Designing a nanobody against a Bacillales ATP-binding domain-containing protein

How does a binder cover a greasy patch while satisfying the charges and backbone groups around it? That is the problem at this site on an ATP-binding domain-containing protein from Bacillales, where helices expose aliphatic and aromatic side chains among lysines, beside loops bearing acidic residues.

Target sequence: MRYEFEEIKKMIYGFLKSEFHSLGIICKTQVQAREVNQTIKNLSKDVYLLSFDSEEYHEGIIITSTHMAKGLEFDQVIVPFVDEPTYHTELDKSLLYIACTRAMHKFDLLYSGDRTLLLRSE

Starting nanobody: EVQLQASGGGLVQPGGSLRLSCAASGITRIIDLMSWYRQAPGKQREVVATINKYLMSLYQDSVEGRFTISRDMAKNTVYLQMNSLKPEDTAVYFCNAEVVKGDYQEYWGQGTQVTVSS

The two are predicted to dock like this:
Amino acid sequence: MRYEFEEIKKMIYGFLKSEFHSLGIICKTQVQAREVNQTIKNLSKDVYLLSFDSEEYHEGIIITSTHMAKGLEFDQVIVPFVDEPTYHTELDKSLLYIACTRAMHKFDLLYSGDRTLLLRSE
Amino acid sequence: EVQLQASGGGLVQPGGSLRLSCAASGITRIIDLMSWYRQAPGKQREVVATINKYLMSLYQDSVEGRFTISRDMAKNTVYLQMNSLKPEDTAVYFCNAEVVKGDYQEYWGQGTQVTVSS
């Protein structure tokens, strides 16, 4: 958990250096998305949690879940918690695919501990 | 000739405020990223806050909620509003500008001393 947050900070810095306008941090669940938001929301005023209860669309750094991210597009996507406890079923493989396809230009998969076996065919 | 001119440092009591500014001249390309760094005696230089050309920002954990970085694109100037200053904020503060698109270029200003002491 803590190592992924340090990697997320590094990737936000890289995003800020790029030509990109939108970054999506797409978690498997809204619970995980809220946890990421609580950890990083104070690092930047441009971080927004997108949930079912959100009033407005915001540009910048959007934290959300795969369900909420369907139909959205981002210049860059980060998928955290790509580990065996989180992603291990065939349904989870589909969720990873959906999350990654939200990226127009760049995506990154982050994990700590045991990487998901769903990525073994690399 | 490229110059980054930092100003606004000084001596202030704990709990006080200072506003740093850094104007960049001689850079004709769009500056992608402007940052404030600081270096305390005997310590390595560290990034404090960063702001890009779209005015999105990122802060070091120890200053979040107390410092605000902002940027005037027309003047090529970056500011650091420092509130609720602590003795631990005592350092020489340096501004930095990065031009990333095309050939990478990085520019540093001369430092400005910030001293927080009773």
């Amino acid at each position: 958990m803590r190592y992924e947050f340090e990697e997320i900070k590094k990737m936000i810095y890289g995003f800020l250096k790029s030509e990109f306008h939108s970054l999506g941090i797409i978690c498997k669940t809204q619970v995980q998305a809220r946890e990421v938001n609580q950890t990083i929301k104070n690092l930047s005023k441009d971080v927004y949690l997108l949930s079912f209860d959100s009033e407005e669309y915001h540009e910048g750094i959007i934290i959300t879940s795969t369900h909420m991210a369907k139909g959205l597009e981002f210049d860059q996507v980060i998928v955290p918690f790509v580990d065996e406890p989180t992603y291990h079923t065939e349904l989870d493989k589909s969720l990873l695919y959906i999350a990654c396809t939200r990226a127009m230009h760049k995506f990154d998969l982050l994990y700590s501990g045991d990487r998901t076996l769903l990525l073994r065919s690399e | 000739e490229v110059q980054l001119q930092a100003s606004g440092g000084g001596l202030v009591q704990p709990g006080g405020s200072l506003r740093l500014s850094c104007a960049a001249s001689g850079i004709t390309r769009i500056i992608d990223l402007m940052s404030w760094y600081r270096q305390a005696p005997g310590k390595q230089r560290e990034v404090v806050a960063t702001i890009n050309k779209y005015l999105m920002s990122l802060y070091q954990d120890s200053v979040e909620g107390r410092f605000t970085i902002s940027r005037d694109m027309a003047k090529n100037t970056v500011y650091l509003q420092m509130n609720s200053l602590k003795p631990e904020d005592t350092a020489v503060y340096f501004c930095n500008a990065e031009v990333v698109k095309g050939d990478y270029q990085e520019y540093w200003g001369q430092g400005t001393q910030v001293t927080v002491s009773s």

All structures and outcomes here are computed, and none is measured. Residues are numbered sequentially along each chain, without an antibody scheme. Each trial mutates the incumbent, the best binder so far.

1. What verdict would you give N52D with L55Y? In CDR2, N52 rests against target L16 and hydrogen-bonds to its backbone, while L55 grazes target K45 and D46. Very unfavourable: predicted binding falls sharply, and no reliable complex emerges. Aspartate may fail because it cannot donate asparagine's hydrogen bond, but L55Y could also contribute.

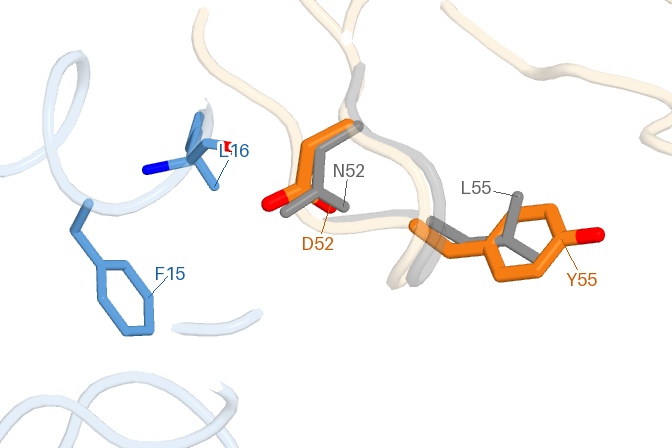
N52D and L55Y overlaid on the incumbent's pose, with old side chains gray, new ones orange, and target F15 and L16 blue. The close-ups each come from a single predicted structure, whose polar contacts are dashed; the text counts only contacts that most of the models share.

2. Do Y54K, M56N and E98V improve affinity? Y54 hydrogen-bonds to target E19 and touches H21; M56 lies against target F15, L16 and D46; E98 hydrogen-bonds to target Y13 and pairs with K17. No, predicted affinity drops steeply, leaving the binder's placement uncertain. Several interactions are at risk together, so no single mutation takes the blame.

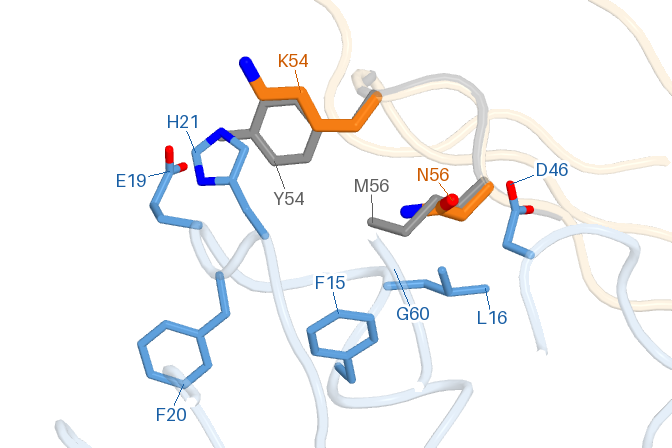
M56N and Y54K overlaid on the incumbent's pose, near target F15, L16, E19 and H21.

3. Were the binder to carry D32F, T50M and S57Q, how would it fare? D32 sits near the like charge of target E19, T50 touches target Y13, and the S57 backbone bonds to target S44 and D46. It is expected to fare far worse, with no dependable binding pose. All three side chains grow, so crowding is plausible.

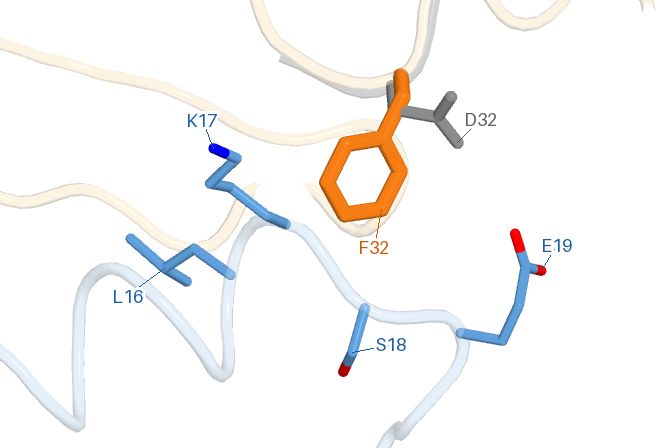
D32F overlaid on the incumbent's pose, near target K17, S18 and E19.

4. Weaker or stronger: the binder with N52H alone, replacing the amide bonded to the backbone of target L16? Much weaker, by prediction, and its position on the target is unresolved. A rigid ring probably cannot reproduce asparagine's hydrogen-bond geometry.

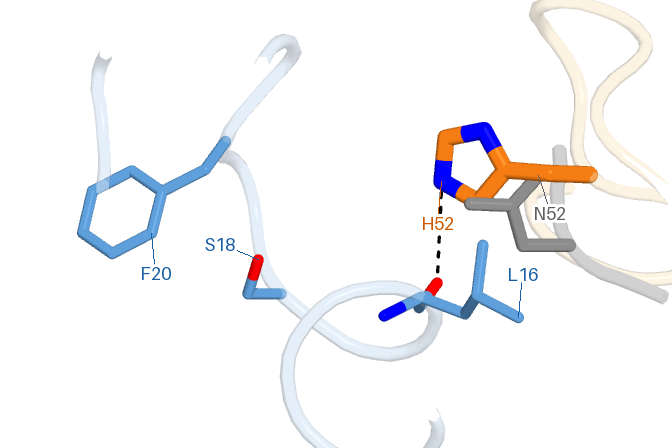
N52H beside target L16, S18 and F20.

5. Is the variant with L58Q and E98R better, worse or the same? L58 nestles among target I12, Y13, L16 and L43, while E98 engages target Y13 and K17. Far worse in the prediction, which finds no settled complex. Glutamine brings polarity into a greasy patch and arginine would face a lysine, so either could be responsible.

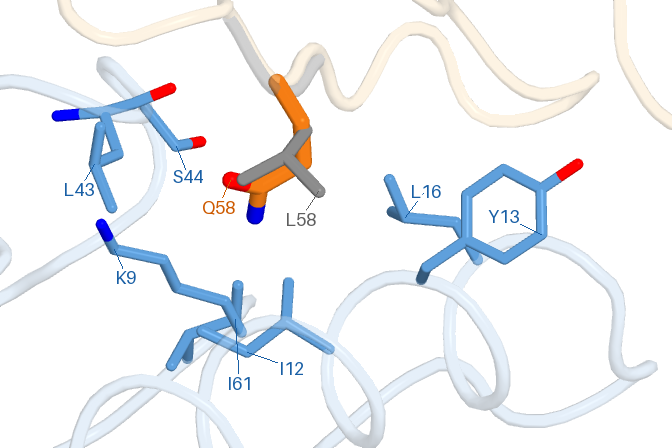
L58Q overlaid on the incumbent's pose, among target I12, Y13, L16 and L43.

6. Do D32I, S57G and Y59L make a better binder? D32 neighbours target E19, while the backbone of S57 bonds to target S44 and D46, and that of Y59 to target L43. No, predicted binding is about the same, and the starting design remains the incumbent. I32 only brushes the target, while G57 and L59 keep the backbone bonds. Those bonds need no particular side chain, which may explain the tolerance.

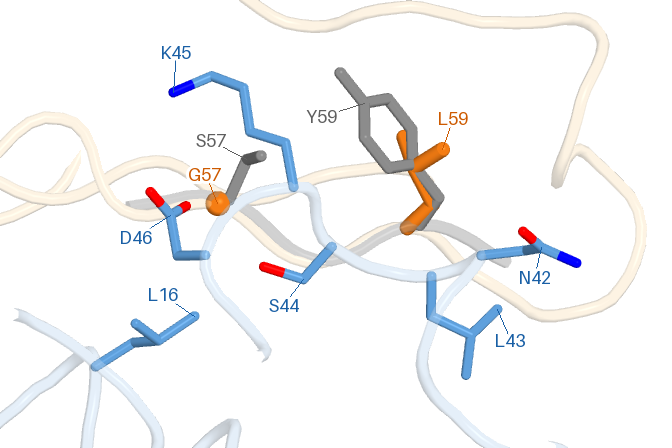
S57G and Y59L beside target L43, S44 and D46.

7. What verdict would you give T50H, which replaces a threonine lying against target Y13? Favourable: predicted binding goes up, and this variant becomes the incumbent. H50 touches the same tyrosine. Its flat, polar ring may cover Y13 better than threonine does, although it gains no new partner.

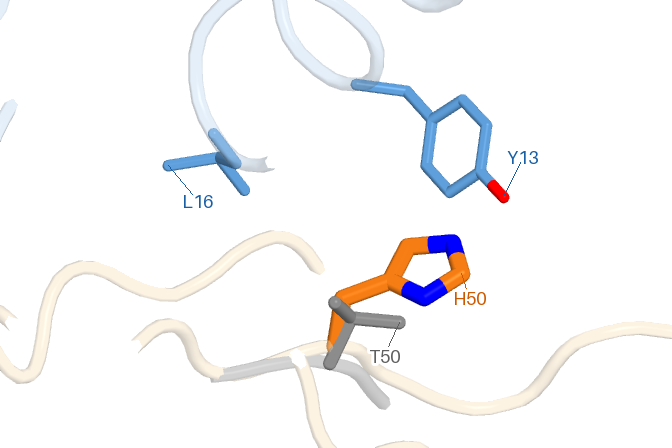
T50H beside target Y13 and L16.

8. Does M56H improve affinity, given that M56 now rests on target F15 and D46? No, modelled affinity drops sharply. H56 keeps both neighbours and adds target L16, so the contacts alone do not explain the loss. Flexible, nonpolar methionine may suit this largely hydrophobic spot better than a polar ring.

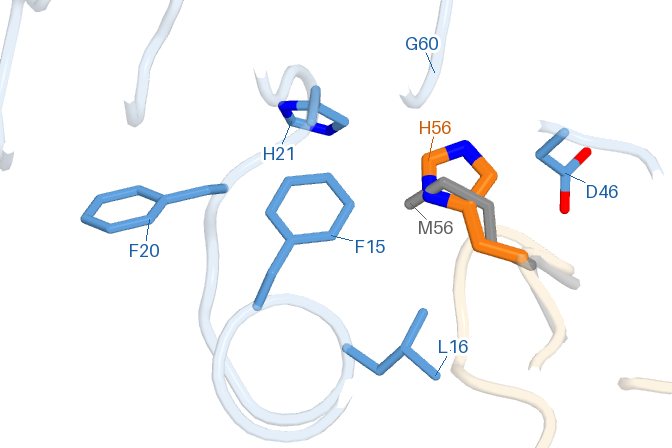
M56H near target F15, L16 and D46.

9. Weaker or stronger: the binder with L58I, altering the leucine that touches target I12, Y13 and L16? Weaker, as computed. I58 reaches target I12, L16 and L43 but loses Y13. Both side chains are similarly greasy, so the position of the branch probably matters.

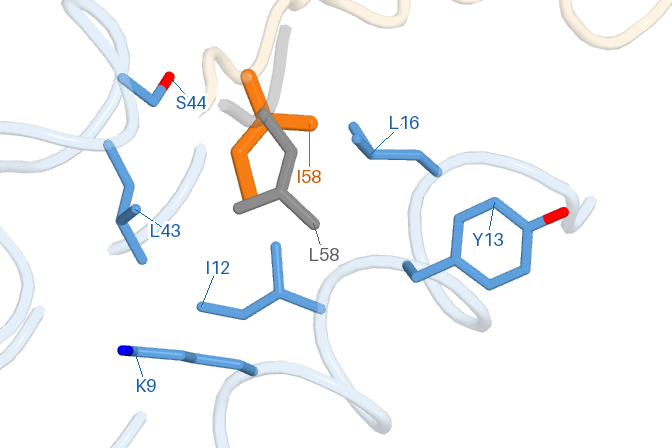
L58I among target I12, Y13, L16 and L43.

10. Were the binder to carry Y54R, L55S and S57T, how would it fare? Y54 touches target H21 and bonds to the E19 backbone; the L55 backbone bonds to target K45, and the S57 backbone to target S44 and D46. It is predicted to beat the incumbent, and all three mutations are carried forward. R54 keeps the H21 contact but loses the E19 bond, while S55 and T57 retain their backbone bonds. T57 also leans on target K45 and hydrogen-bonds to its backbone. That may help, though no variant isolates its contribution.

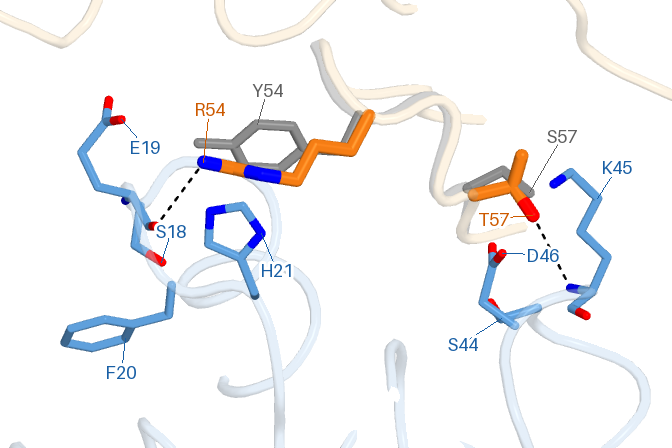
S57T and Y54R near target E19, H21, S44, K45 and D46.

11. Is T57K better, worse or the same, given that this threonine engages target S44, K45 and D46? Far worse, by prediction. K57 keeps the backbone bonds to S44 and D46 but loses both contacts with K45, and binder S55 loses its K45 bond too. A long, positive side chain beside the target's lysine may push the loops apart.

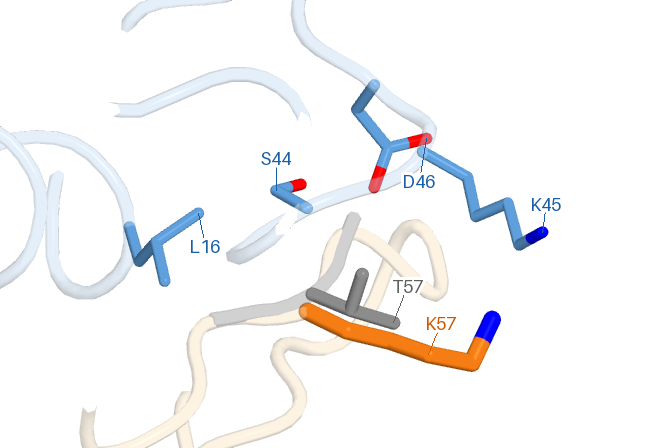
T57K beside target S44, K45 and D46.

12. Do R54Q and S55G make a better binder? R54 lies against target H21, and the S55 backbone bonds to target K45. No, they make a worse one in the prediction. Both contacts survive, leaving the cause unclear. Losing positive charge near target E19, or loosening the loop with glycine, might account for it.

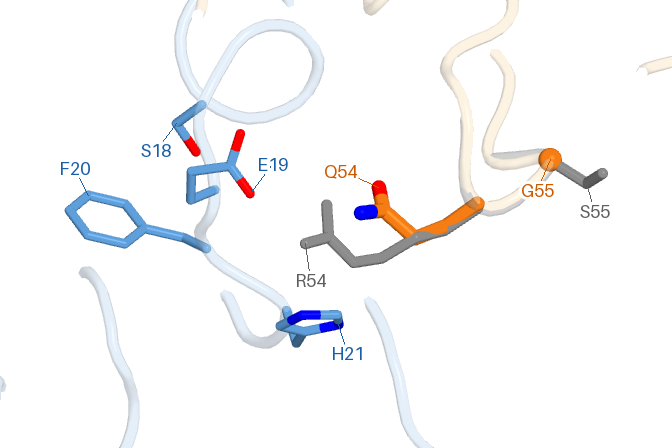
R54Q and S55G near target E19, F20 and H21.

13. What verdict would you give H50K with R54E, replacing the residues against target Y13 and H21 respectively? Very unfavourable: computed binding falls steeply, and the binder cannot be placed with confidence. Lysine gives up the ring beside Y13, and glutamate may repel target E19, but the effects cannot be separated.

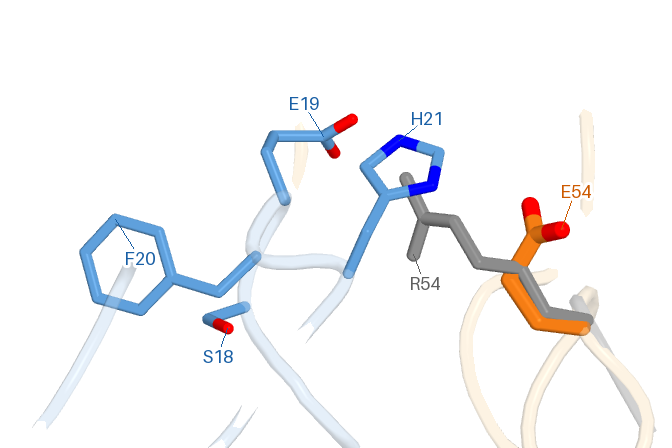
R54E overlaid on the incumbent's pose, near target E19 and H21.

14. Do I30P and Y59Q improve affinity? I30, in CDR1, has no lasting target contact, while Y59 touches target L43 and shares a backbone hydrogen bond with it. Yes, predicted affinity improves, and both mutations join the incumbent. Q59 keeps those contacts and adds a bond to the backbone of target N42. Binder D61 gains contact with target F5, while binder T57 loses its bond to the K45 backbone and binder E64 leaves N42. The new glutamine bond may help, but so might P30, which stays off the target yet could stiffen its loop.

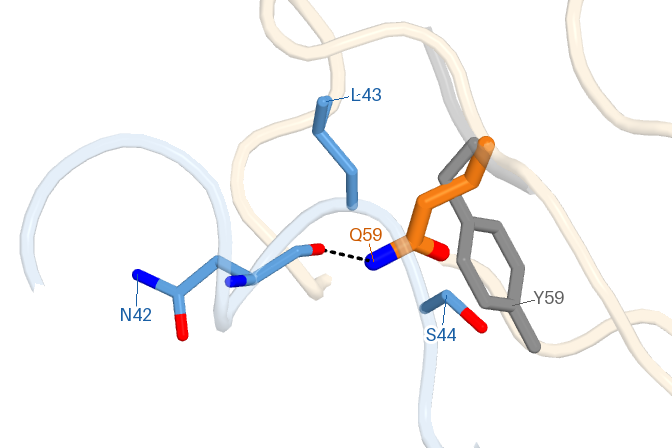
Y59Q beside target N42, L43 and S44.

15. Weaker or stronger: the binder with N52Q, lengthening the side chain that bonds to the backbone of target L16? Much weaker, as modelled, with no trustworthy pose. The amide remains, so the extra carbon probably carries it out of position.

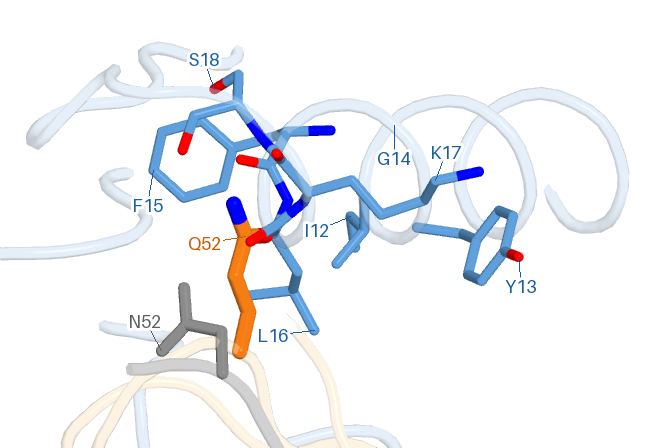
N52Q overlaid on the incumbent's pose, near target F15, L16 and K17.

16. Were the binder to carry L58E, replacing the leucine now against target I12, Y13 and L43, how would it fare? It is expected to fare far worse than the incumbent, and no convincing complex forms. Burying a carboxylate among these side chains is the likely cost.

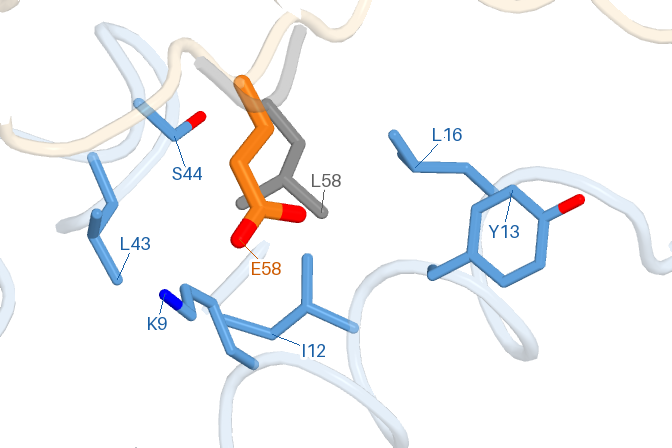
L58E overlaid on the incumbent's pose, among target I12, Y13, L16 and L43.

The best design overall comes from trial 14. It carries I30P, T50H, Y54R, L55S, S57T and Y59Q, and is predicted to bind far better than the starting nanobody, with a confidently modelled interface.

Final sequence: EVQLQASGGGLVQPGGSLRLSCAASGITRPIDLMSWYRQAPGKQREVVAHINKRSMTLQQDSVEGRFTISRDMAKNTVYLQMNSLKPEDTAVYFCNAEVVKGDYQEYWGQGTQVTVSS

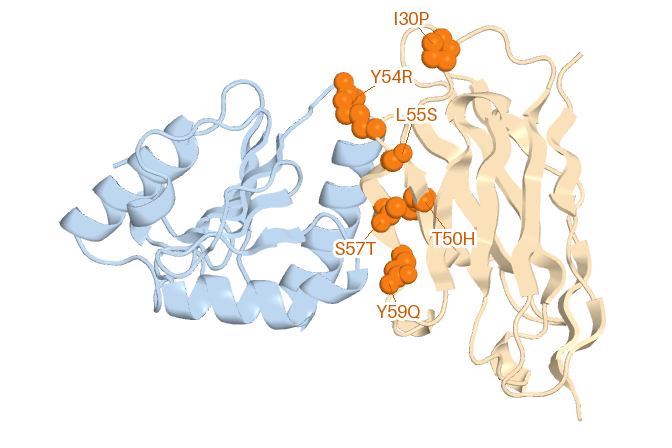
The final complex, with the target pale blue, the binder pale orange, and side chains that differ from the start as orange spheres.

The predictions favor an interface carried mainly by CDR2. At its centre they favor asparagine at binder position 52 for the backbone of target L16, methionine at 56 against target F15, and leucine at 58 among target I12, Y13 and L43. Histidine at 50, against target Y13, is the one improvement traced to a single mutation.

Around that centre, binder positions 55, 57 and 59 use their backbones to hold the target stretch from L43 to D46. The predictions favor R54, S55 and T57 as one group, and Q59 with P30 as another. Salt bridges complete the modelled interface, joining binder K53, D61 and E98 to target E19, K9 and K17 respectively, though none is tested alone.

The predictions argue against resizing the side chain at binder position 52, putting polar groups at 56 or 58, shifting the branch at 58, or placing lysine at 57. Negative charge at 54 and positive charge at 50 or 98 also look risky, although that evidence comes only from combined mutations.